Stepwise mutation of an antibody Fv against a bacterial protein-tyrosine-phosphatase

Target, a bacterial protein-tyrosine-phosphatase: MSQTNHQPIRVLFVCLGNICRSPLAEGVFRKLVDEAGLTAHFEIDSAGTGPWHVGEPADRRMQRTARRHGVDLSGHVARQLGREDLARYDHIYVMDRENLEDVLRLDRDGRFRHKVELFRTFDPEPGDGEVPDPYYGGERGFEEVYQIVERTARRLLEHLVSLYKLKETADLSR

Starting Fv: VH: EVQLVQSGAEVKKPGASVKVSCKASGYIFTDYSMHWVRQAPGQGLEWMGRINPNSGVTNYAQKFQGRVTMTRDTSISTAYMELSRLRSDDTAVYYCARSDYVYWGQGTLVTVSS VL: QSVLTQPPSVSEAPRQRVTISCSGSSSNIGGRILHWYQQLPGKAPKLLIYYYKHRPAGVSDRFSGSKSGTSASLAISGLQSEDEADYYCAALYLYSFELVFGGGTKLTVL

Structure prediction before any mutation:
């Protein structure tokens, strides 16, 4: 029947630089998974489509915003998305349409297209369906991104819990 | 404010070496890689390599392998690019640029002549 | 081995619109990330457009970028004499830190 402890559900969050949006999505989703008592069911990571920031920590402004909300990004080291990620991860969530195009371009044979979708489609307040890049904006941009990511990640967790029929003990309806 | 201030112009003979400095201020130096890009007179921009100032890890363009060394001193937030065995076609303005490529140094003219 | 091809020069009258093209050769592995730079005479390059179409803060909305397939375009509307400069596209390969610049385009405002 179900053997939920054999393989974790592998989730990857992807943005351009892997220093703002995708590390935040990783951190927020991990926090929600842990609060739900589902830590053993998930493997969670993030990556960037661009190489600019490989080896760098999460953006300090993003870290400050996340910390105000109880999310710790201090261990993050930016990395670039590779073809091996497409095979390894079960679900790949991209922050904007440029990210989507770049990920799908990496999948030249089209074998993994079913895994890749816009993260913000899970936001009940979807806007244009993208998570804005706060890098070049002011402090308000980082808080706005946090709010979008938190709402979206909460609904994503509800979706994955339902999809995989996981046993949860946390109140996800809050 | 983020600033990258480079060392002054240099005149060198063929066969010599040059070491250009790039002092960073206004941000945490170890958070961003530093890139080096040069521009020969009347020509386009040419990427030379980068250094991660936290780890010291470098990556060089194939053209410069064996002649370029990129280093840093984190105590004074300064990156260095050294180019050896200079030739006349190494005459160029040498730029440092932060990994986001928004912030560039002012450029350092290196002239290689007999 | 991608080569970024730009026209060597373009010219247009003040207040008009100009488009500068950048064509990649044929690298389809990993896609490319493409930026645009303005270089005024004697100055360091200035980032105008990152990741095909996005403007950093402080860059006028007269500058816009777009892409189609393996090529990209920089458009400058409402041309001003201060826009006379060299313009470069630059691409990054996903599996290296190498940055490849186009040959540059000299813009003249007539």
């Amino acid at each position: 029947m179900s053997q939920t402890n054999h393989q974790p559900i592998r989730v990857l969050f992807v943005c351009l630089g892997n220093i703002c949006r995708s590390p935040l999505a990783e951190g927020v989703f991990r926090k929600l998974v842990d609060e739900a008592g589902l830590t053993a069911h998930f493997e969670i990571d993030s990556a960037g489509t661009g190489p600019w920031h490989v080896g760098e920590p999460a953006d300090r402004r993003m870290q400050r915003t996340a910390r105000r909300h109880g999310v710790d990004l201090s261990g993050h080291v930016a990395r670039q998305l590779g073809r091996e990620d497409l095979a390894r991860y079960d679900h790949i969530y991209v922050m904007d349409r440029e990210n989507l195009e770049d990920v799908l371009r990496l999948d030249r044979d089209g074998r993994f297209r079913h895994k890749v979708e816009l993260f913000r489609t899970f936001d009940p307040e979807p806007g244009d369906g993208e998570v804005p890049d706060p890098y070049y904006g002011g402090e308000r941009g980082f808080e706005e991104v946090y709010q979008i990511v938190e709402r979206t990640a909460r609904r994503l967790l509800e979706h994955l819990v339902s999809l995989y029929k996981l046993k949860e003990t946390a109140d996800l309806s809050r | 404010e983020v600033q990258l201030v480079q060392s002054g112009a240099e005149v060198k003979k063929p066969g010599a070496s040059v070491k250009v400095s790039c002092k960073a201020s206004g941000y945490i130096f170890t958070d961003y890689s530093m890139h080096w890009v040069r521009q020969a007179p009347g020509q386009g921009l040419e990427w030379m390599g980068r250094i991660n100032p936290n780890s010291g890890v470098t990556n060089y363009a194939q053209k410069f392998q064996g002649r370029v060394t990129m280093t840093r001193d984190t105590s004074i937030s300064t990156a260095y690019m050294e180019l050896s065995r200079l030739r006349s076609d190494d005459t160029a303005v040498y730029y440092c640029a932060r990994s986001d490529y928004v912030y560039w140094g002012q450029g350092t003219l290196v002239t290689v002549s007999s | 081995q991608s080569v970024l091809t730009q026209p060597p020069s373009v010219s247009e009258a003040p207040r008009q619109r100009v488009t500068i093209s950048c064509s990649g050769s044929s690298s389809n592995i990993g896609g490319r990330i493409l930026h645009w730079y303005q270089q005024l005479p004697g100055k360091a390059p200035k980032l105008l457009i990152y990741y095909y179409k996005h403007r950093p803060a402080g860059v006028s909305d007269r500058f816009s970028g777009s892409k189609s397939g393996t090529s990209a375009s920089l458009a400058i509307s409402g041309l001003q004499s201060e826009d006379e400069a060299d313009y470069y596209c630059a691409a990054l390969y996903l599996y290296s830190f190498e940055l490849v610049f186009g040959g540059g385009t000299k813009l003249t405002v007539l």

The site consisted mostly of target loops, including Leu16, the stretch from Thr49 to Pro57 and the pair Tyr135 and Tyr136, flanked by helical residues such as Arg60 and Glu98. Binder residues carry the prefix H: (heavy chain) or L: (light chain), and unprefixed residues belong to the target. Numbering is sequential along each chain and follows no antibody scheme. All structures and outcomes came from computational prediction, and none was measured in a laboratory. Each round was built on, and compared with, the current lead, the best design up to that point.

Round 1 tested H:Y32V + L:Y50N. H:Tyr32, in CDR-H1, had packed against Glu56, and the framework residue L:Tyr50 against Tyr136. The pair was a predicted loss for binding, and the starting design was kept. The variant could not be placed on the target with confidence. Removing aromatic surface from both chains may have left too little support, although the two effects could not be separated.

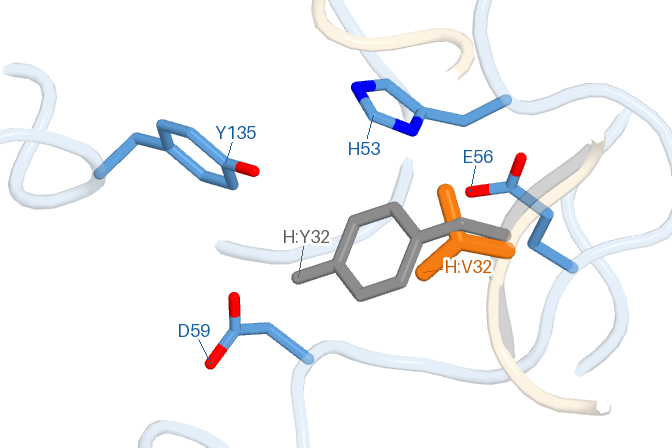
H:Y32V overlaid on the earlier design's pose near His53, Glu56, Asp59 and Tyr135, with the old side chain gray, the new one orange and target residues blue. These views use one predicted model apiece and draw its polar contacts as dashes; only those that persist from model to model count as bonds in the text.

Round 2 made L:I33V in CDR-L1, where the isoleucine had touched Leu16 and Trp52. After this mutation, the binder was predicted to hold the target more tightly, and it became the current lead. The valine kept only the Trp52 contact. L:Leu94 also reached Trp52, while H:Tyr32 eased away from Glu56 and L:Pro56 from Tyr136. A small resettling around Trp52 may have helped, but the contacts gave no clear explanation.

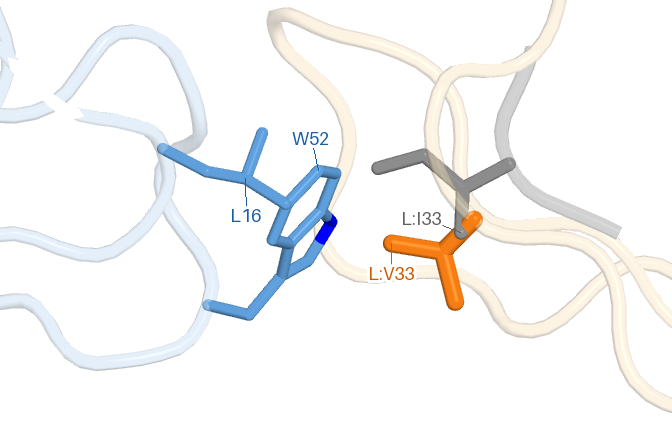
L:I33V beside Leu16 and Trp52, with the old binder overlaid on the new pose.

Round 3 combined H:Y32R + H:S33H in CDR-H1. H:Tyr32 by then only grazed Glu56, Asp59 and Tyr135, while H:Ser33 hydrogen-bonded to Glu56, partly through its own backbone. The variant was expected to bind more avidly than the current lead, and both mutations were carried forward. H:Arg32 formed salt bridges with Glu56 and Asp59. H:His33 preserved the hydrogen bonds to Glu56, packed against it and bonded to the backbone of Trp52. A positive charge beside this acidic patch and a larger polar neighbor both seemed well suited, but neither was tested alone.

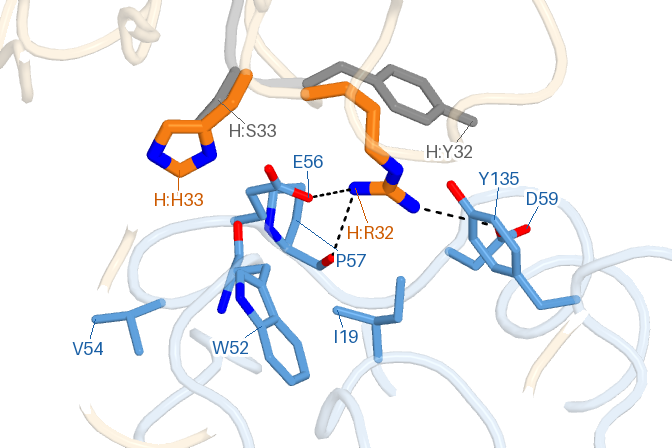
H:Y32R + H:S33H with Ile19, Trp52, Val54, Glu56, Pro57, Asp59 and Tyr135.

Round 4 tested H:R32Y + H:D100P. H:Arg32 had paired with Glu56 and Asp59, and H:Asp100, in CDR-H3, had rested against Tyr135. The combination was a large predicted loss for binding and was discarded. No reliable binding pose emerged. Tyrosine could not supply the salt bridges, but it had been compatible with a defined pose in earlier designs, so the proline may have added to the damage by constraining the CDR-H3 backbone.

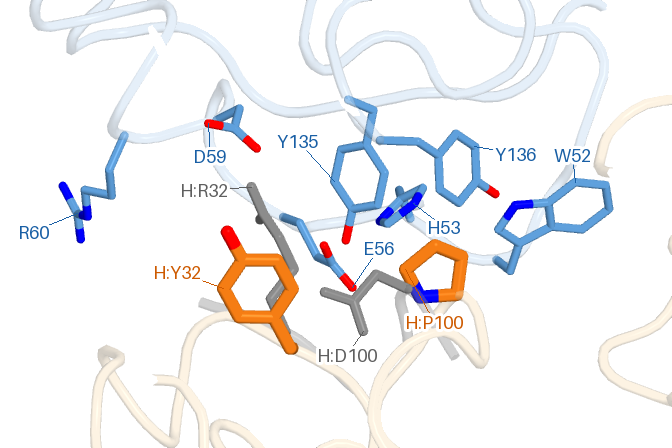
H:R32Y + H:D100P with Trp52, His53, Glu56, Asp59, Arg60, Tyr135 and Tyr136.

Round 5 introduced L:Y52V + L:Y93S. L:Tyr52, in CDR-L2, had packed on Glu98, and L:Tyr93, in CDR-L3, had only brushed Pro51 and Trp52. The modelled binder held on about as tightly as the current lead, which was retained. The valine made no persistent target contact, and the serine stayed as marginal as its predecessor. Neither aromatic ring appeared to be essential.

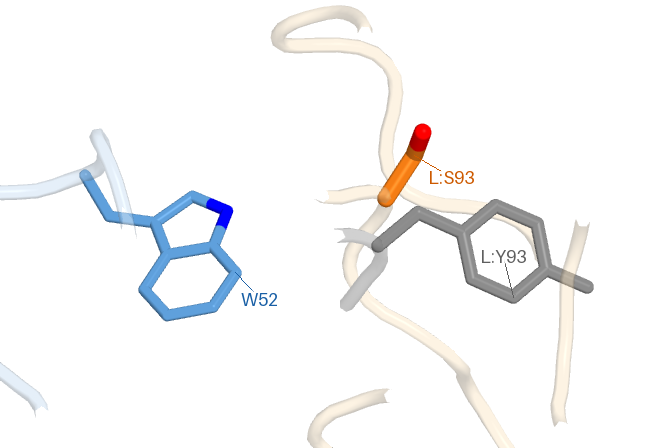
L:Y93S next to Trp52.

Round 6 paired H:I28D + L:Y51K. H:Ile28, in CDR-H1, had lain against Arg60, and L:Tyr51, in CDR-L2, against Leu16 and Glu98. This binder was predicted to bind far less avidly than the current lead and was dropped. H:Asp28 formed a salt bridge with Arg60 and L:Lys51 with Asp133, but the lysine also came close to the like-charged Arg21. CDR-L3 gained contacts with Trp52, and L:Lys67 lost its salt bridge to Glu101. The new ion pairs probably failed to repay the repulsion and the lost nonpolar packing, though the share of each mutation was unknown.

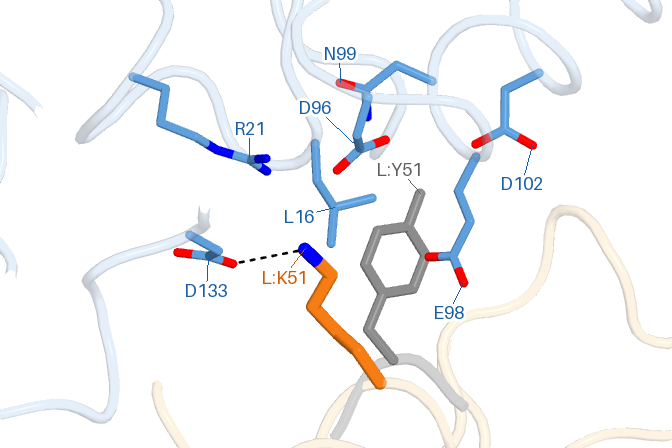
L:Y51K among Leu16, Arg21, Asp96, Glu98, Asn99, Asp102 and Asp133.

Round 7 made L:G31D in CDR-L1, where the glycine had scarcely reached Arg105. The mutation was computed to be binding-neutral and was not kept. The aspartate formed a salt bridge with Arg105, and L:Tyr51 gained a hydrogen bond to the Glu98 backbone. Ion pairs at the edge of an interface often barely offset the cost of displacing water, which may have been the case here.

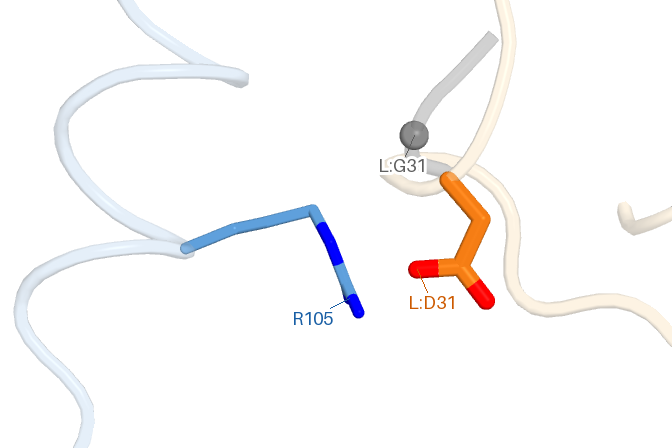
L:G31D next to Arg105.

Round 8 tested L:F97W in CDR-L3, where the phenylalanine had packed on Pro51. With this mutation, the binder was predicted to grip the target more tightly than the current lead, and took its place. The tryptophan covered Pro51, Trp52 and Val54, although L:Tyr51 lost touch with Leu16. The broader indole ring probably fitted this nonpolar stretch of loop more completely.

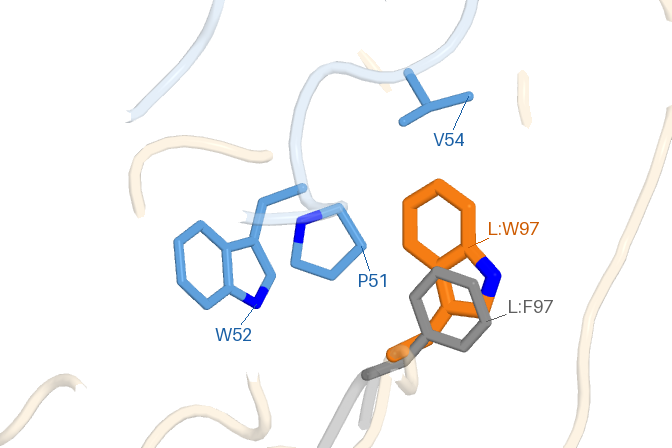
L:F97W with Pro51, Trp52 and Val54.

Round 9 combined L:Y51N + L:K53D in CDR-L2. L:Tyr51 had packed on Glu98, whereas L:Lys53 had no lasting contact with the target. The variant was expected to bind more avidly than the current lead, and both mutations were adopted. L:Asn51 hydrogen-bonded to Glu98, and L:Asp53 remained out of contact. L:Arg32 came to rest on Glu98 and L:Ser96 made a backbone hydrogen bond to Trp52, while the links from L:Lys67 to Glu101 and from L:Leu94 to Gln80 disappeared. A short, neutral amide may have suited Glu98 while avoiding the charge conflict seen with lysine, but an indirect contribution from L:Asp53 could not be excluded.

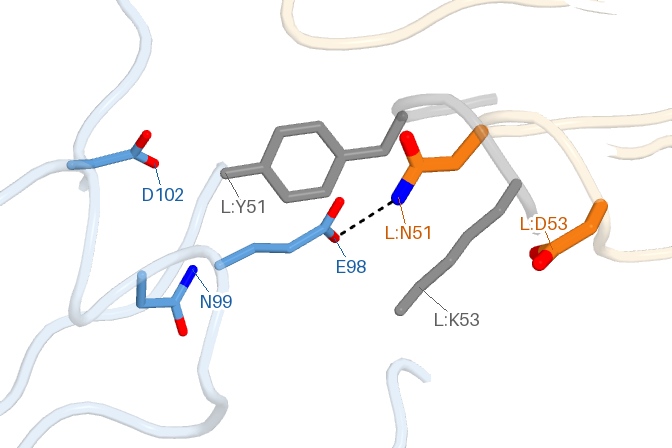
L:Y51N + L:K53D with Glu98, Asn99 and Asp102.

Round 10 made L:V33I, restoring the original residue where the valine had packed on Trp52. The reversion was predicted to be binding-neutral, so the valine stayed. The isoleucine touched both Leu16 and Trp52 again, and L:Leu94 shifted from Trp52 to Thr49. These contacts mirrored round 2 but the outcome did not, suggesting that the earlier advantage of valine depended on the surrounding sequence.

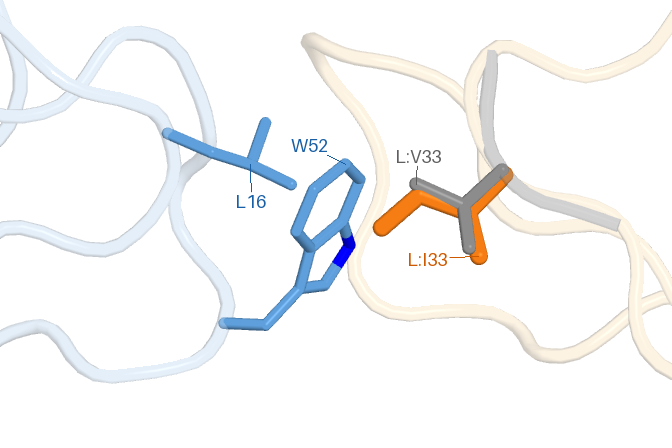
L:V33I beside Leu16 and Trp52.

Round 11 tested L:P56I in CDR-L2, where the proline had made only glancing contact with Tyr136. The binder was modelled to hold on about as tightly as the current lead, which remained unchanged. The isoleucine packed on Tyr136, H:Asp100 gained a backbone hydrogen bond to the same residue, and L:Leu94 touched Thr49. Other binder residues already lay against Tyr136, so further coverage may have had little to add.

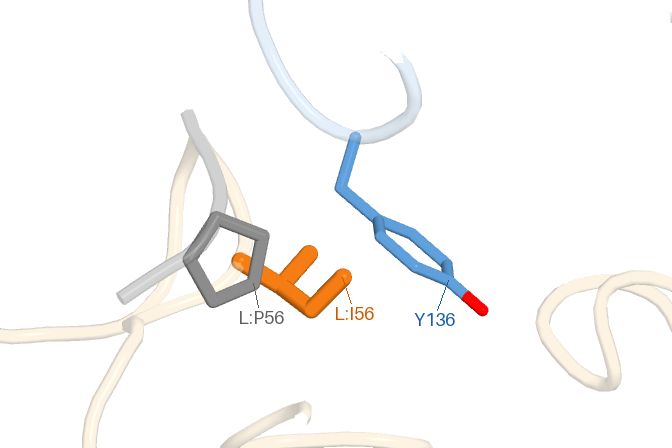
L:P56I next to Tyr136.

Round 12 introduced H:H33K + L:S96P. H:His33 had packed on His53 and Glu56 and hydrogen-bonded to Glu56 and the Val54 backbone, while L:Ser96, in CDR-L3, had made a backbone hydrogen bond to Trp52. The variant was expected to bind far less avidly than the current lead and was set aside. Its placement on the target was uncertain. A flexible lysine is a poor mimic of the histidine ring, and proline restricts the backbone and lacks an amide hydrogen, so either could have disturbed the hold on this target loop.

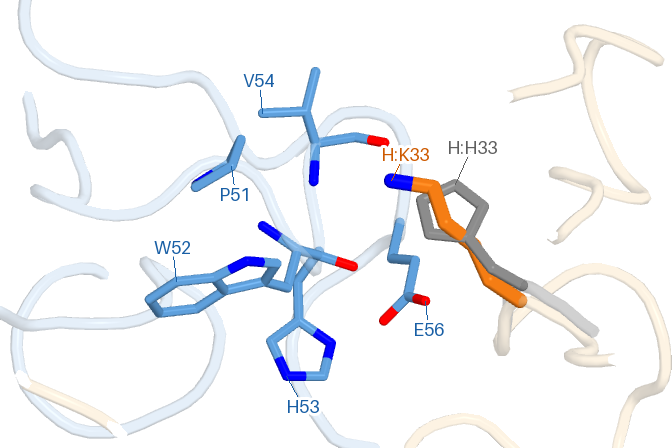
H:H33K overlaid on the earlier design's pose, with Pro51, Trp52, His53, Val54 and Glu56.

Round 13 paired H:D31E + L:Y93N. H:Asp31, in CDR-H1, had packed on Pro57 and Arg60 and formed a salt bridge with the latter, while L:Tyr93 had barely met Trp52. The pair was a large predicted loss for binding and was not adopted. No dependable pose was obtained. Because serine had been tolerated at L:93, suspicion fell mainly on the glutamate, whose extra length may have spoiled the fit at Arg60. An effect of asparagine on CDR-L3 remained possible.

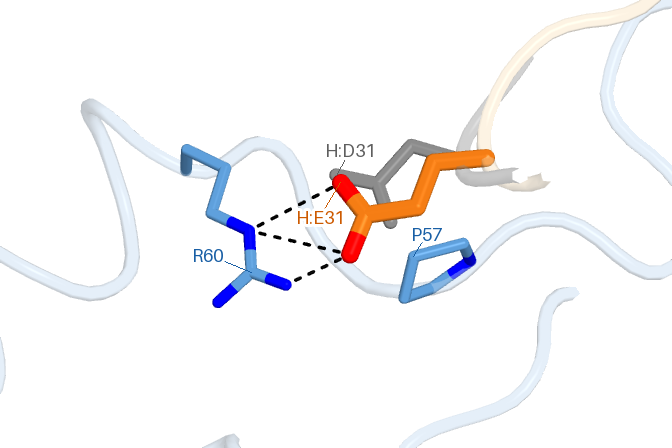
H:D31E with Pro57 and Arg60.

Round 14 made H:I28T, where the isoleucine had packed against Arg60. After this mutation, the binder was predicted to hold the target more loosely than the current lead, and isoleucine was retained. The threonine hardly reached Arg60, and a new hydrogen bond from H:His33 to the Trp52 backbone did not compensate. Together with round 6, this suggested that the position worked best by laying a nonpolar side chain along the arginine.

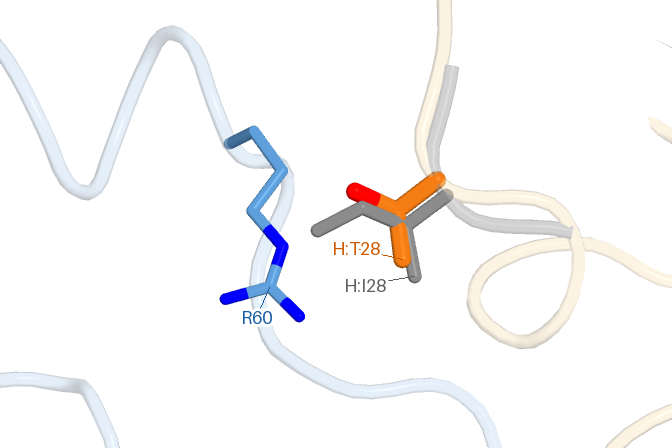
H:I28T next to Arg60.

The best design overall came from round 9 and carried H:Y32R + H:S33H + L:I33V + L:Y51N + L:K53D + L:F97W. It had a confidently modelled interface and was predicted to bind far better than the starting Fv.

Final Fv: VH: EVQLVQSGAEVKKPGASVKVSCKASGYIFTDRHMHWVRQAPGQGLEWMGRINPNSGVTNYAQKFQGRVTMTRDTSISTAYMELSRLRSDDTAVYYCARSDYVYWGQGTLVTVSS VL: QSVLTQPPSVSEAPRQRVTISCSGSSSNIGGRVLHWYQQLPGKAPKLLIYNYDHRPAGVSDRFSGSKSGTSASLAISGLQSEDEADYYCAALYLYSWELVFGGGTKLTVL

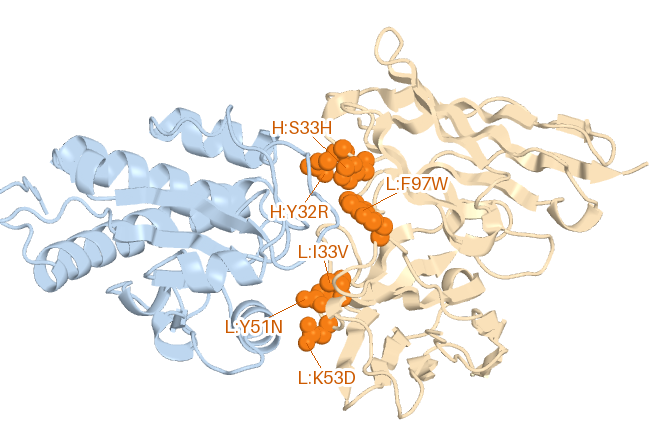
The whole final complex, with the target pale blue, the binder pale orange and the side chains that differ from the start as orange spheres.

The predictions favored a binder that gripped the loop from Pro51 to Pro57 with both chains. On the heavy side, they favored arginine at H:32 facing Glu56 and Asp59, together with histidine at H:33 to pack and hydrogen-bond along the loop. Arg60 was best met by the short acid H:Asp31 and the nonpolar H:Ile28. On the light side, they favored tryptophan at L:97 over Pro51, Trp52 and Val54, valine or isoleucine at L:33, and a backbone at L:96 able to bond to Trp52. The acidic helix was served by a small neutral amide at L:51, adopted along with L:Asp53, and by L:Arg32 pairing with Glu98 and Asp102. H:Asp100 lay against Tyr135, and H:Val102 and L:Tyr50 against Tyr136.

The predictions disfavored a smaller polar residue at H:28. They also disfavored variants containing proline at H:100 or L:96, lysine at H:33 or L:51, glutamate at H:31, or valine at H:32 with asparagine at L:50, although each of these was seen only in a double mutant. An added salt bridge to Arg105 or extra packing on Tyr136 brought no predicted benefit.